# Substitutions in a minibinder against Protein RnfH

The target is Protein RnfH.

Target sequence: MSAHLTVQVCYALPGEQTLIQLQLPPGVTLRQAIDASGVLTRHPEIDLTKHKTGVYGKLKPLDAVLADHDRVEIYRPLIVDPKLARQRRVEKSRQEGSVEGRKWLPKDSR

Starting binder sequence: HIQILSSKETKKIMKIAEEKHPKILEEELKKMYQVHFGEASEEELNEFLKEFKNFSEEEKMEFYEQIAFRVKDRIKKLQ

Folding the sequences together gives this model.
């Protein structure tokens, strides 16, 4: 009994962020914790071939071994891309004749 | 043992972080950026934080929803 780890599994949907706590034996992997949590049944849209996973904001493979008090996070793909959003704002400002930063754009910036 | 955060609760947590704990918020946003877009220099991460301020509320919520529990925990530890 005292050999069990306390681990958590977290998954965010728009409007619902879920955190599940469970007790698992030492040596458990991210995949095993995800399976044991029931999160895949609760959220059948999760596809571990496309949803990245990690611990506390750092990517980890599904076969990585968890430590006591680890929180597994299943990351939903983002719709927004801040690099593309920034590029579009810079391009729009130059096209609208912004006085600051007005220069030729590289022709091969694609 | 299951906890659930609604959009309303997430917005409340993030408003507190924005007003009172901006360094926690920035750290967690940088982590989430790197999860989705790869490891990045401090300069690129600071550029992301500048651009993030110009995001719509819906765009911000894409990031906020995925860091809410970490931000909640870190703020709770300070209290």
């Amino acid at each position: 009994m005292s050999a069990h780890l306390t681990v958590q599994v977290c998954y965010a949907l728009p409007g619902e962020q879920t955190l599940i706590q469970l007790q698992l034996p030492p040596g458990v992997t991210l995949r095993q914790a995800i399976d044991a949590s029931g999160v895949l049944t609760r959220h059948p849209e999760i596809d571990l071939t496309k949803h990245k996973t990690g611990v506390y904001g750092k990517l980890k493979p599904l076969d990585a071994v968890l430590a006591d008090h680890d929180r597994v996070e299943i990351y939903r793909p983002l719709i927004v891309d801040p690099k593309l959003a920034r590029q579009r704002r810079v391009e729009k400002s130059r096209q609208e004749g912004s006085v600051e930063g007005r220069k030729w754009l590289p022709k091969d910036s694609r | 043992h299951i906890q659930i955060l609604s959009s309303k609760e997430t917005k409340k947590i993030m408003k507190i972080a924005e007003e009172k704990h901006p360094k926690i918020l920035e750290e967690e946003l940088k982590k989430m950026y790197q999860v989705h877009f790869g490891e990045a220099s401090e300069e690129e991460l600071n550029e992301f934080l500048k651009e993030f301020k110009n995001f719509s509320e819906e765009e911000k919520m894409e990031f906020y929803e995925q860091i809410a529990f970490r931000v909640k925990d870190r703020i709770k530890k300070l209290q």

All structures and effects on binding described here are computational predictions, not measurements.

## p.Leu5Ile

p.Leu5Ile in the binder is expected to leave affinity for the target intact. Position 5 lies in the binder's N-terminal strand and keeps its backbone hydrogen bond with target Gln17. Isoleucine, well suited to strands, also rests against that glutamine, but brings no clear gain. The starting sequence remains the working design.

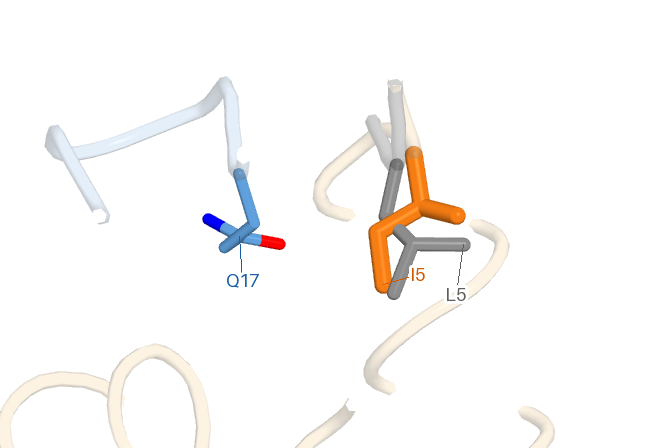
p.Leu5Ile beside target Gln17, with the old side chain in gray, the new one in orange and the target in blue. Throughout, dashed lines are the polar contacts of just the one model drawn; only those that persist from model to model count as bonds in the text.

## p.Glu65Pro

p.Glu65Pro, in the binder's fourth helix, has a neutral predicted influence on binding. Proline keeps the contacts with target Pro14 and Gln17 but gives up glutamate's hydrogen bond to the target Gly15 backbone and its salt bridge with target Arg76. Binder Ser7 gains a backbone hydrogen bond to that glycine, which may compensate. The substitution is not kept.

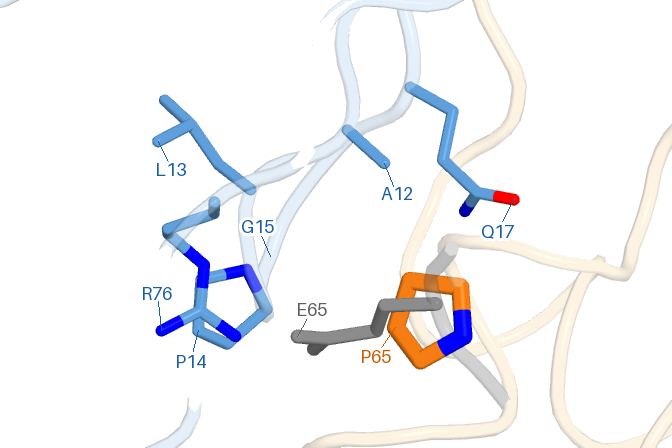
p.Glu65Pro with target Pro14, Gly15, Gln17 and Arg76.

## p.Val35Ala

The modelled interface after p.Val35Ala is plausibly less stable. Valine, in the binder's second helix, sits against target Leu59 and Tyr75 while its backbone bonds to target Lys52. Alanine still touches the leucine and tyrosine, and the hydrogen bond passes to binder His36. A lone methyl group probably covers this hydrophobic patch less fully, and the working design keeps valine.

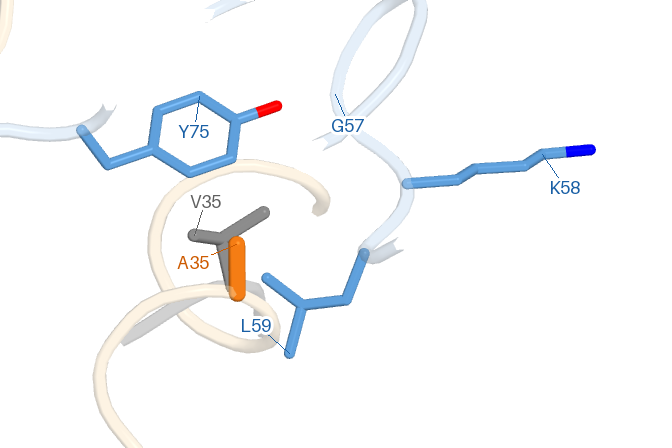
p.Val35Ala with target Gly57, Lys58, Leu59 and Tyr75.

## p.Glu51Tyr

p.Glu51Tyr is expected to leave affinity about where it was. Glutamate in the binder's third helix forms salt bridges with target Arg86 and Arg89, whereas tyrosine only lies against Arg86. These charge pairs appear dispensable, as exposed ones often are. The working design is unchanged.

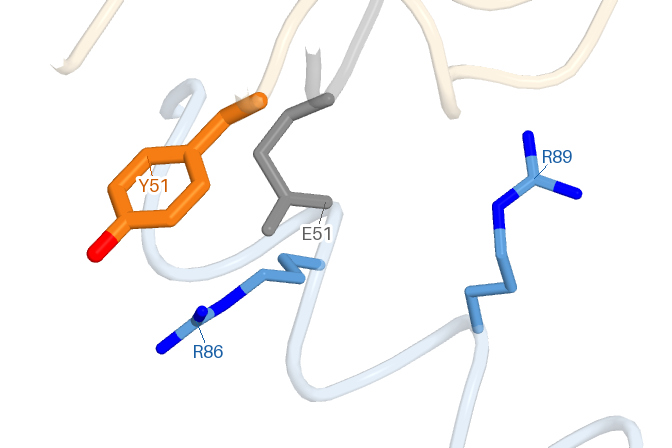
p.Glu51Tyr with target Arg86 and Arg89.

## p.Glu44Ile

p.Glu44Ile, also in the binder's third helix, is predicted neither to favor nor to disfavor binding. The salt bridge with target Lys83 disappears, and isoleucine finds no lasting partner. This again suggests that the helix's individual charge pairs contribute little. The mutant is set aside.

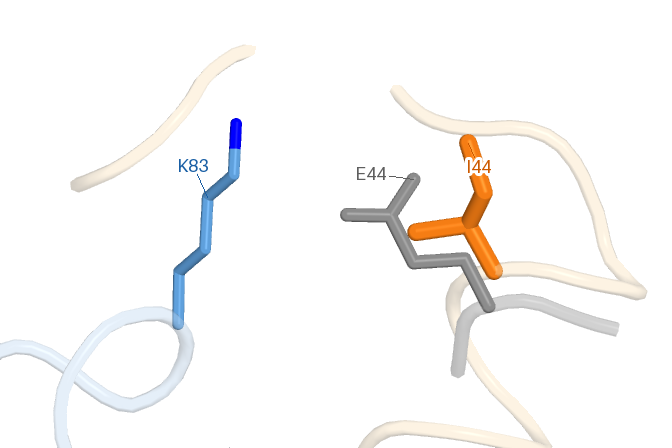
p.Glu44Ile with target Lys83.

## p.Leu5Ile + p.Phe69Leu

The modelled interface after p.Leu5Ile + p.Phe69Leu is plausibly more stable. In the binder's fourth helix, Phe69 touches target Cys10, Gln17, Thr18 and Leu19, while the smaller leucine meets target Cys10 and Arg71. Binder Ile5 keeps its backbone bond and adds contact with target Gln17 and Leu19. Nearby, binder Ile4 settles against target Glu16 and Thr18, and binder Ser7 forms a backbone bond with target Gly15.

Removing the aromatic ring may let the binder's strand fit the target's more closely. However, p.Leu5Ile alone is neutral and p.Phe69Leu is not tested alone, so the gain belongs to the pair. Both enter the working design.

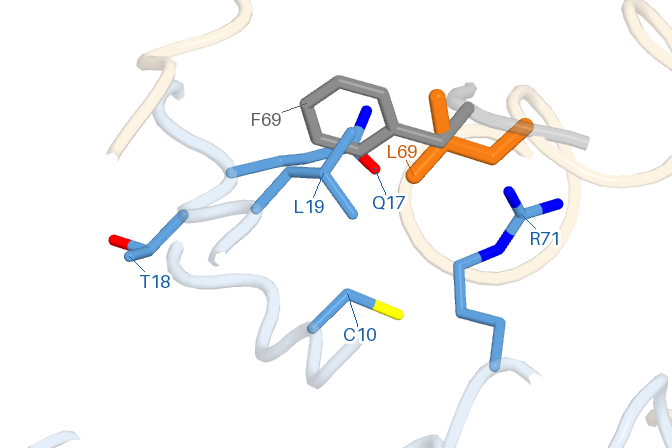
p.Phe69Leu with target Cys10, Gln17, Thr18, Leu19 and Arg71.

## p.Glu59Asp

p.Glu59Asp is expected to preserve the new working design's affinity. The shorter acid, early in the binder's fourth helix, still touches target Val80 but loses the salt bridge with target Arg89. Binder Glu62 meanwhile pairs with target Arg76, possibly offsetting the loss. Glutamate stays at position 59.

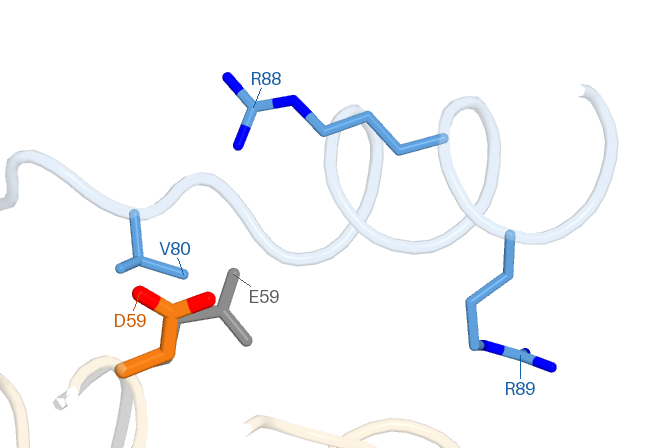
p.Glu59Asp with target Val80, Arg88 and Arg89.

## p.Met32Gln

p.Met32Gln, in the binder's second helix, is predicted to favor binding. Both side chains lie against target Tyr75, so the contacts do not explain the gain. One possibility is that glutamine offers similar reach with a polar tip better suited to a partly exposed site. Gln32 joins the working design.

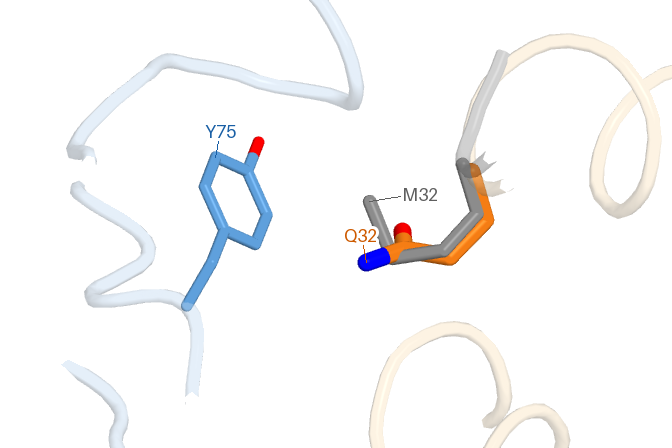
p.Met32Gln with target Tyr75.

## p.Gln32Val

After p.Gln32Val, the computed interface is plausibly less stable. Valine fails to maintain contact with target Tyr75, and new contacts from binder Phe55 and Phe63 to target Val80 do not make up the difference. Since methionine and glutamine both reach the tyrosine, the short, branched valine probably lacks the necessary length. Glutamine is retained.

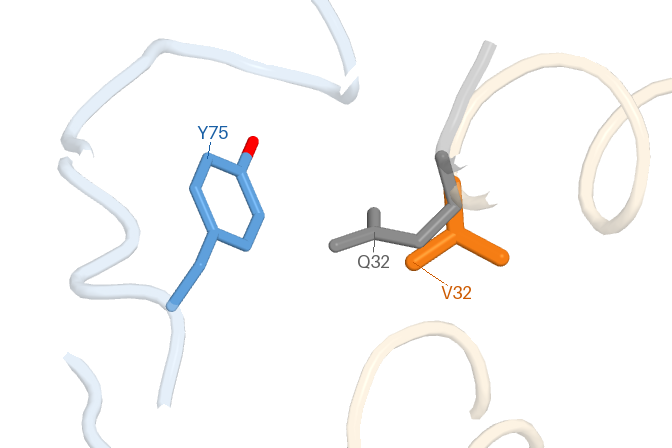
p.Gln32Val with target Tyr75.

## p.Glu65Met

p.Glu65Met in the binder is expected to raise affinity. Glutamate's hydrogen bonds to target Gly15 and Gln17 and its salt bridge with target Arg76 are lost, while methionine stays against target Pro14 and adds target Glu16. The binder also shifts: its Leu69 gains contact with target Gln17, and its Thr10 and Glu62 lose hydrogen bonds to target Gln17 and Ile79, respectively.

A long, flexible, nonpolar side chain may cover this target loop without the cost of burying a charge. Proline, neutral in an earlier background, also removes the charge but lacks that reach. Met65 is carried forward.

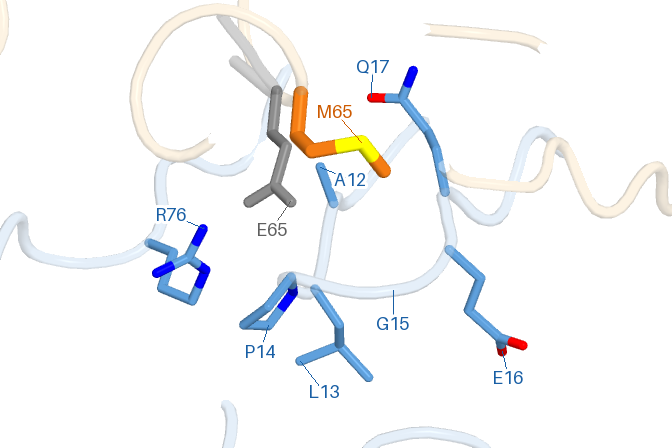
p.Glu65Met with target Pro14, Gly15, Glu16, Gln17 and Arg76.

## p.Arg70His

p.Arg70His, in the binder's fourth helix, is predicted to disfavor binding strongly. Arginine lies along target Tyr56, Gly57 and Glu73 and forms a salt bridge with that glutamate. Histidine keeps the tyrosine and glutamate contacts but loses the glycine, and a hydrogen bond replaces the salt bridge. Being shorter and mostly uncharged, it probably makes a poor partner for this acidic site. A new bond from binder Lys31 to the target Tyr56 backbone does not rescue the mutant, and arginine stays.

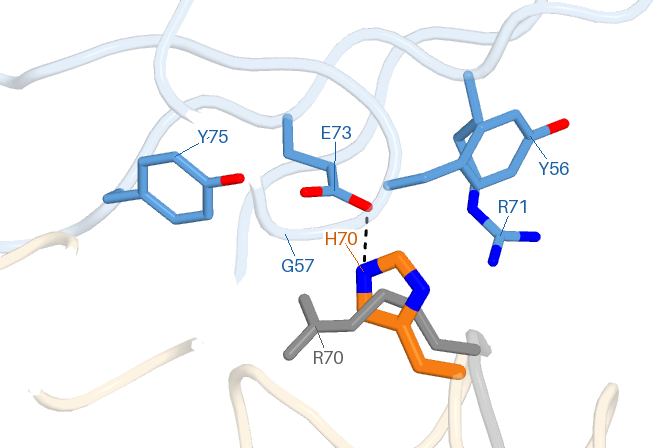
p.Arg70His with target Tyr56, Gly57 and Glu73.

## p.Ile5Tyr

The modelled interface after p.Ile5Tyr is plausibly as stable as before. Tyrosine retains the backbone bond to target Gln17 and the contact with target Leu19. It also leans on that glutamine, while binder Gln3 loses its side-chain contact with the leucine. Pairing through the backbone may explain why this strand position tolerates a ring. The working design keeps isoleucine.

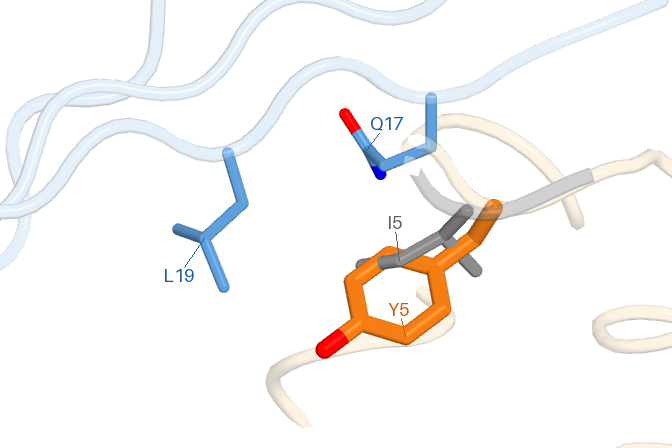
p.Ile5Tyr with target Gln17 and Leu19.

## p.Pro22Lys + p.Gln66Pro

Together, p.Pro22Lys + p.Gln66Pro are expected to leave affinity intact. Position 22, in the binder's second helix, has no persistent target contact with either residue. In its fourth helix, Gln66 lies against target Arg76 and bonds to its backbone, whereas proline touches target Ala12 as the binder repositions. Proline usually strains a helix, and the contacts do not show why it is tolerated here. The individual effects cannot be separated, and neither substitution is kept.

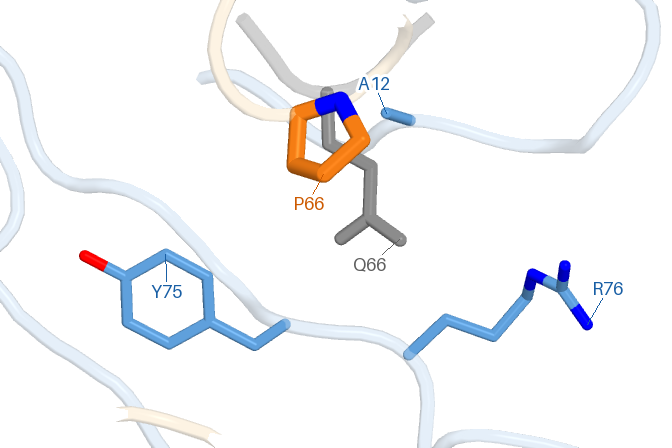
p.Gln66Pro with target Ala12, Tyr75 and Arg76.

## p.Ile2Glu

p.Ile2Glu, in the binder's strand, has a neutral computed influence on binding. Glutamate keeps isoleucine's contact with target Ile20, reaches target Thr18 and forms a salt bridge with target Arg42. The cost of stripping water from the charged groups may cancel what they gain by pairing. Isoleucine remains.

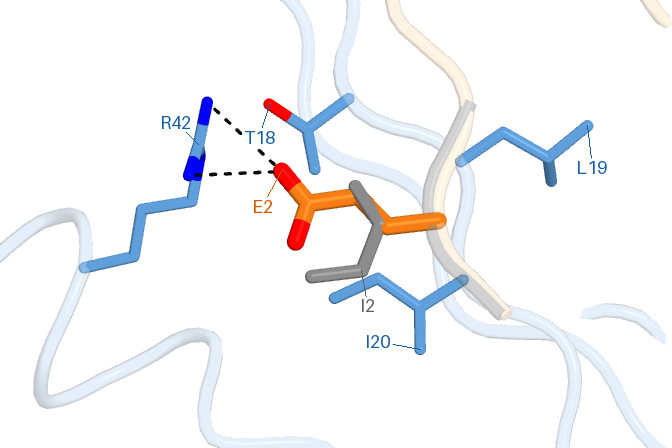
p.Ile2Glu with target Thr18, Ile20 and Arg42.

## p.Glu47Asn + p.Glu62Lys

With p.Glu47Asn + p.Glu62Lys, the predicted interface is plausibly just as stable. Glu47, in the binder's third helix, has no regular partner in the working design, and asparagine only grazes target Gln87 and Glu91. Binder Glu62, in the fourth helix, pairs with target Arg76 and rests on target Leu78; lysine loses the salt bridge and merely brushes target Leu78 and Ile79. That bridge seems dispensable, at least in this combination. Neither substitution is adopted.

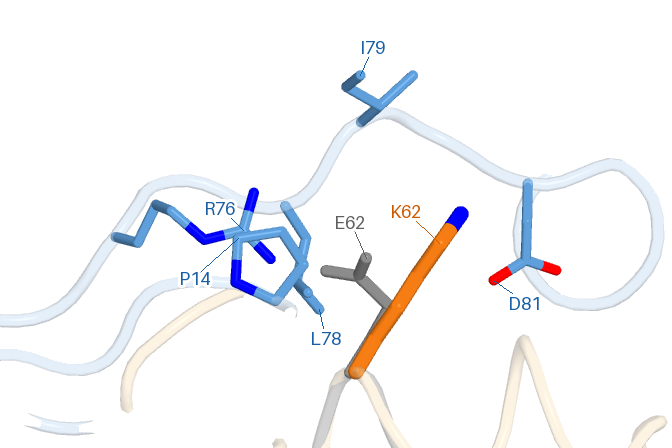
p.Glu62Lys with target Arg76, Leu78 and Ile79.

## p.His1Gln + p.Val35Ile

p.His1Gln + p.Val35Ile is expected to leave affinity essentially unchanged. The binder's first residue keeps its backbone bond with target Gln21. Binder Ile35 preserves valine's interactions with target Lys52, Leu59 and Tyr75 and extends to target Gly57. Together with the alanine result, this suggests that valine is already large enough for the patch. The working design stands.

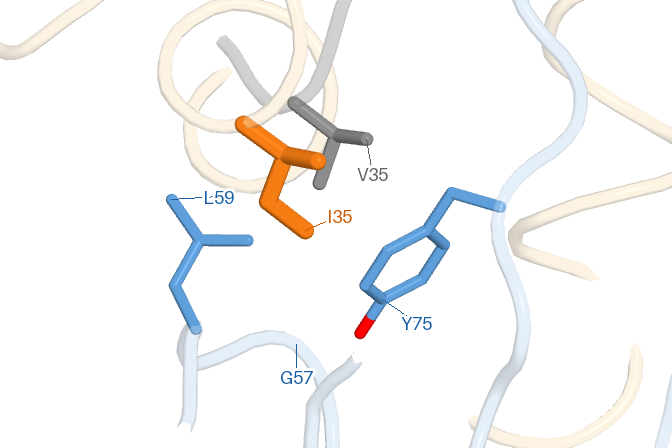
p.Val35Ile with target Gly57, Leu59 and Tyr75.

## p.Leu5Ile + p.Met32Gln + p.Glu65Met + p.Phe69Leu

The best design overall carries these four substitutions. It is predicted to bind far better than the starting sequence, and its interface is modelled with confidence.

Final binder sequence: HIQIISSKETKKIMKIAEEKHPKILEEELKKQYQVHFGEASEEELNEFLKEFKNFSEEEKMEFYMQIALRVKDRIKKLQ

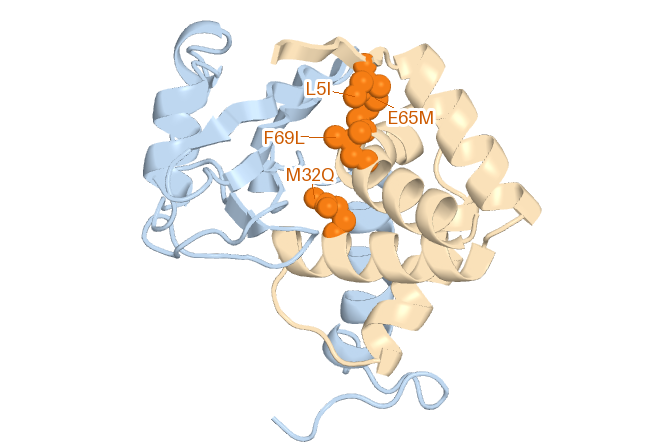
The final complex, with the target in pale blue, the binder in pale orange and the side chains that differ from the start as orange spheres.

The predictions favor a binder whose N-terminal strand pairs with the backbone of target Gln17, Leu19 and Gln21, with some freedom of side chain at binder positions 1, 2 and 5. Beside this strand, they favor binder Leu69 in combination with Ile5, and a flexible nonpolar Met65 against target Pro14 and Glu16. Around target Tyr75 and Leu59, they prefer glutamine at binder position 32 and valine or isoleucine at 35. The clearest requirement is at binder position 70, where a long, positive arginine pairs with target Glu73.

The substitutions to avoid are those that shorten the side chains at binder positions 32, 35 and especially 70. Adding a salt bridge at binder position 2, or removing one at 44, 51, 59 or 62, makes little predicted difference in the mutants examined. The predictions therefore favor preserving the charge pair with target Glu73 and refining the fit around the paired strands and target Tyr75.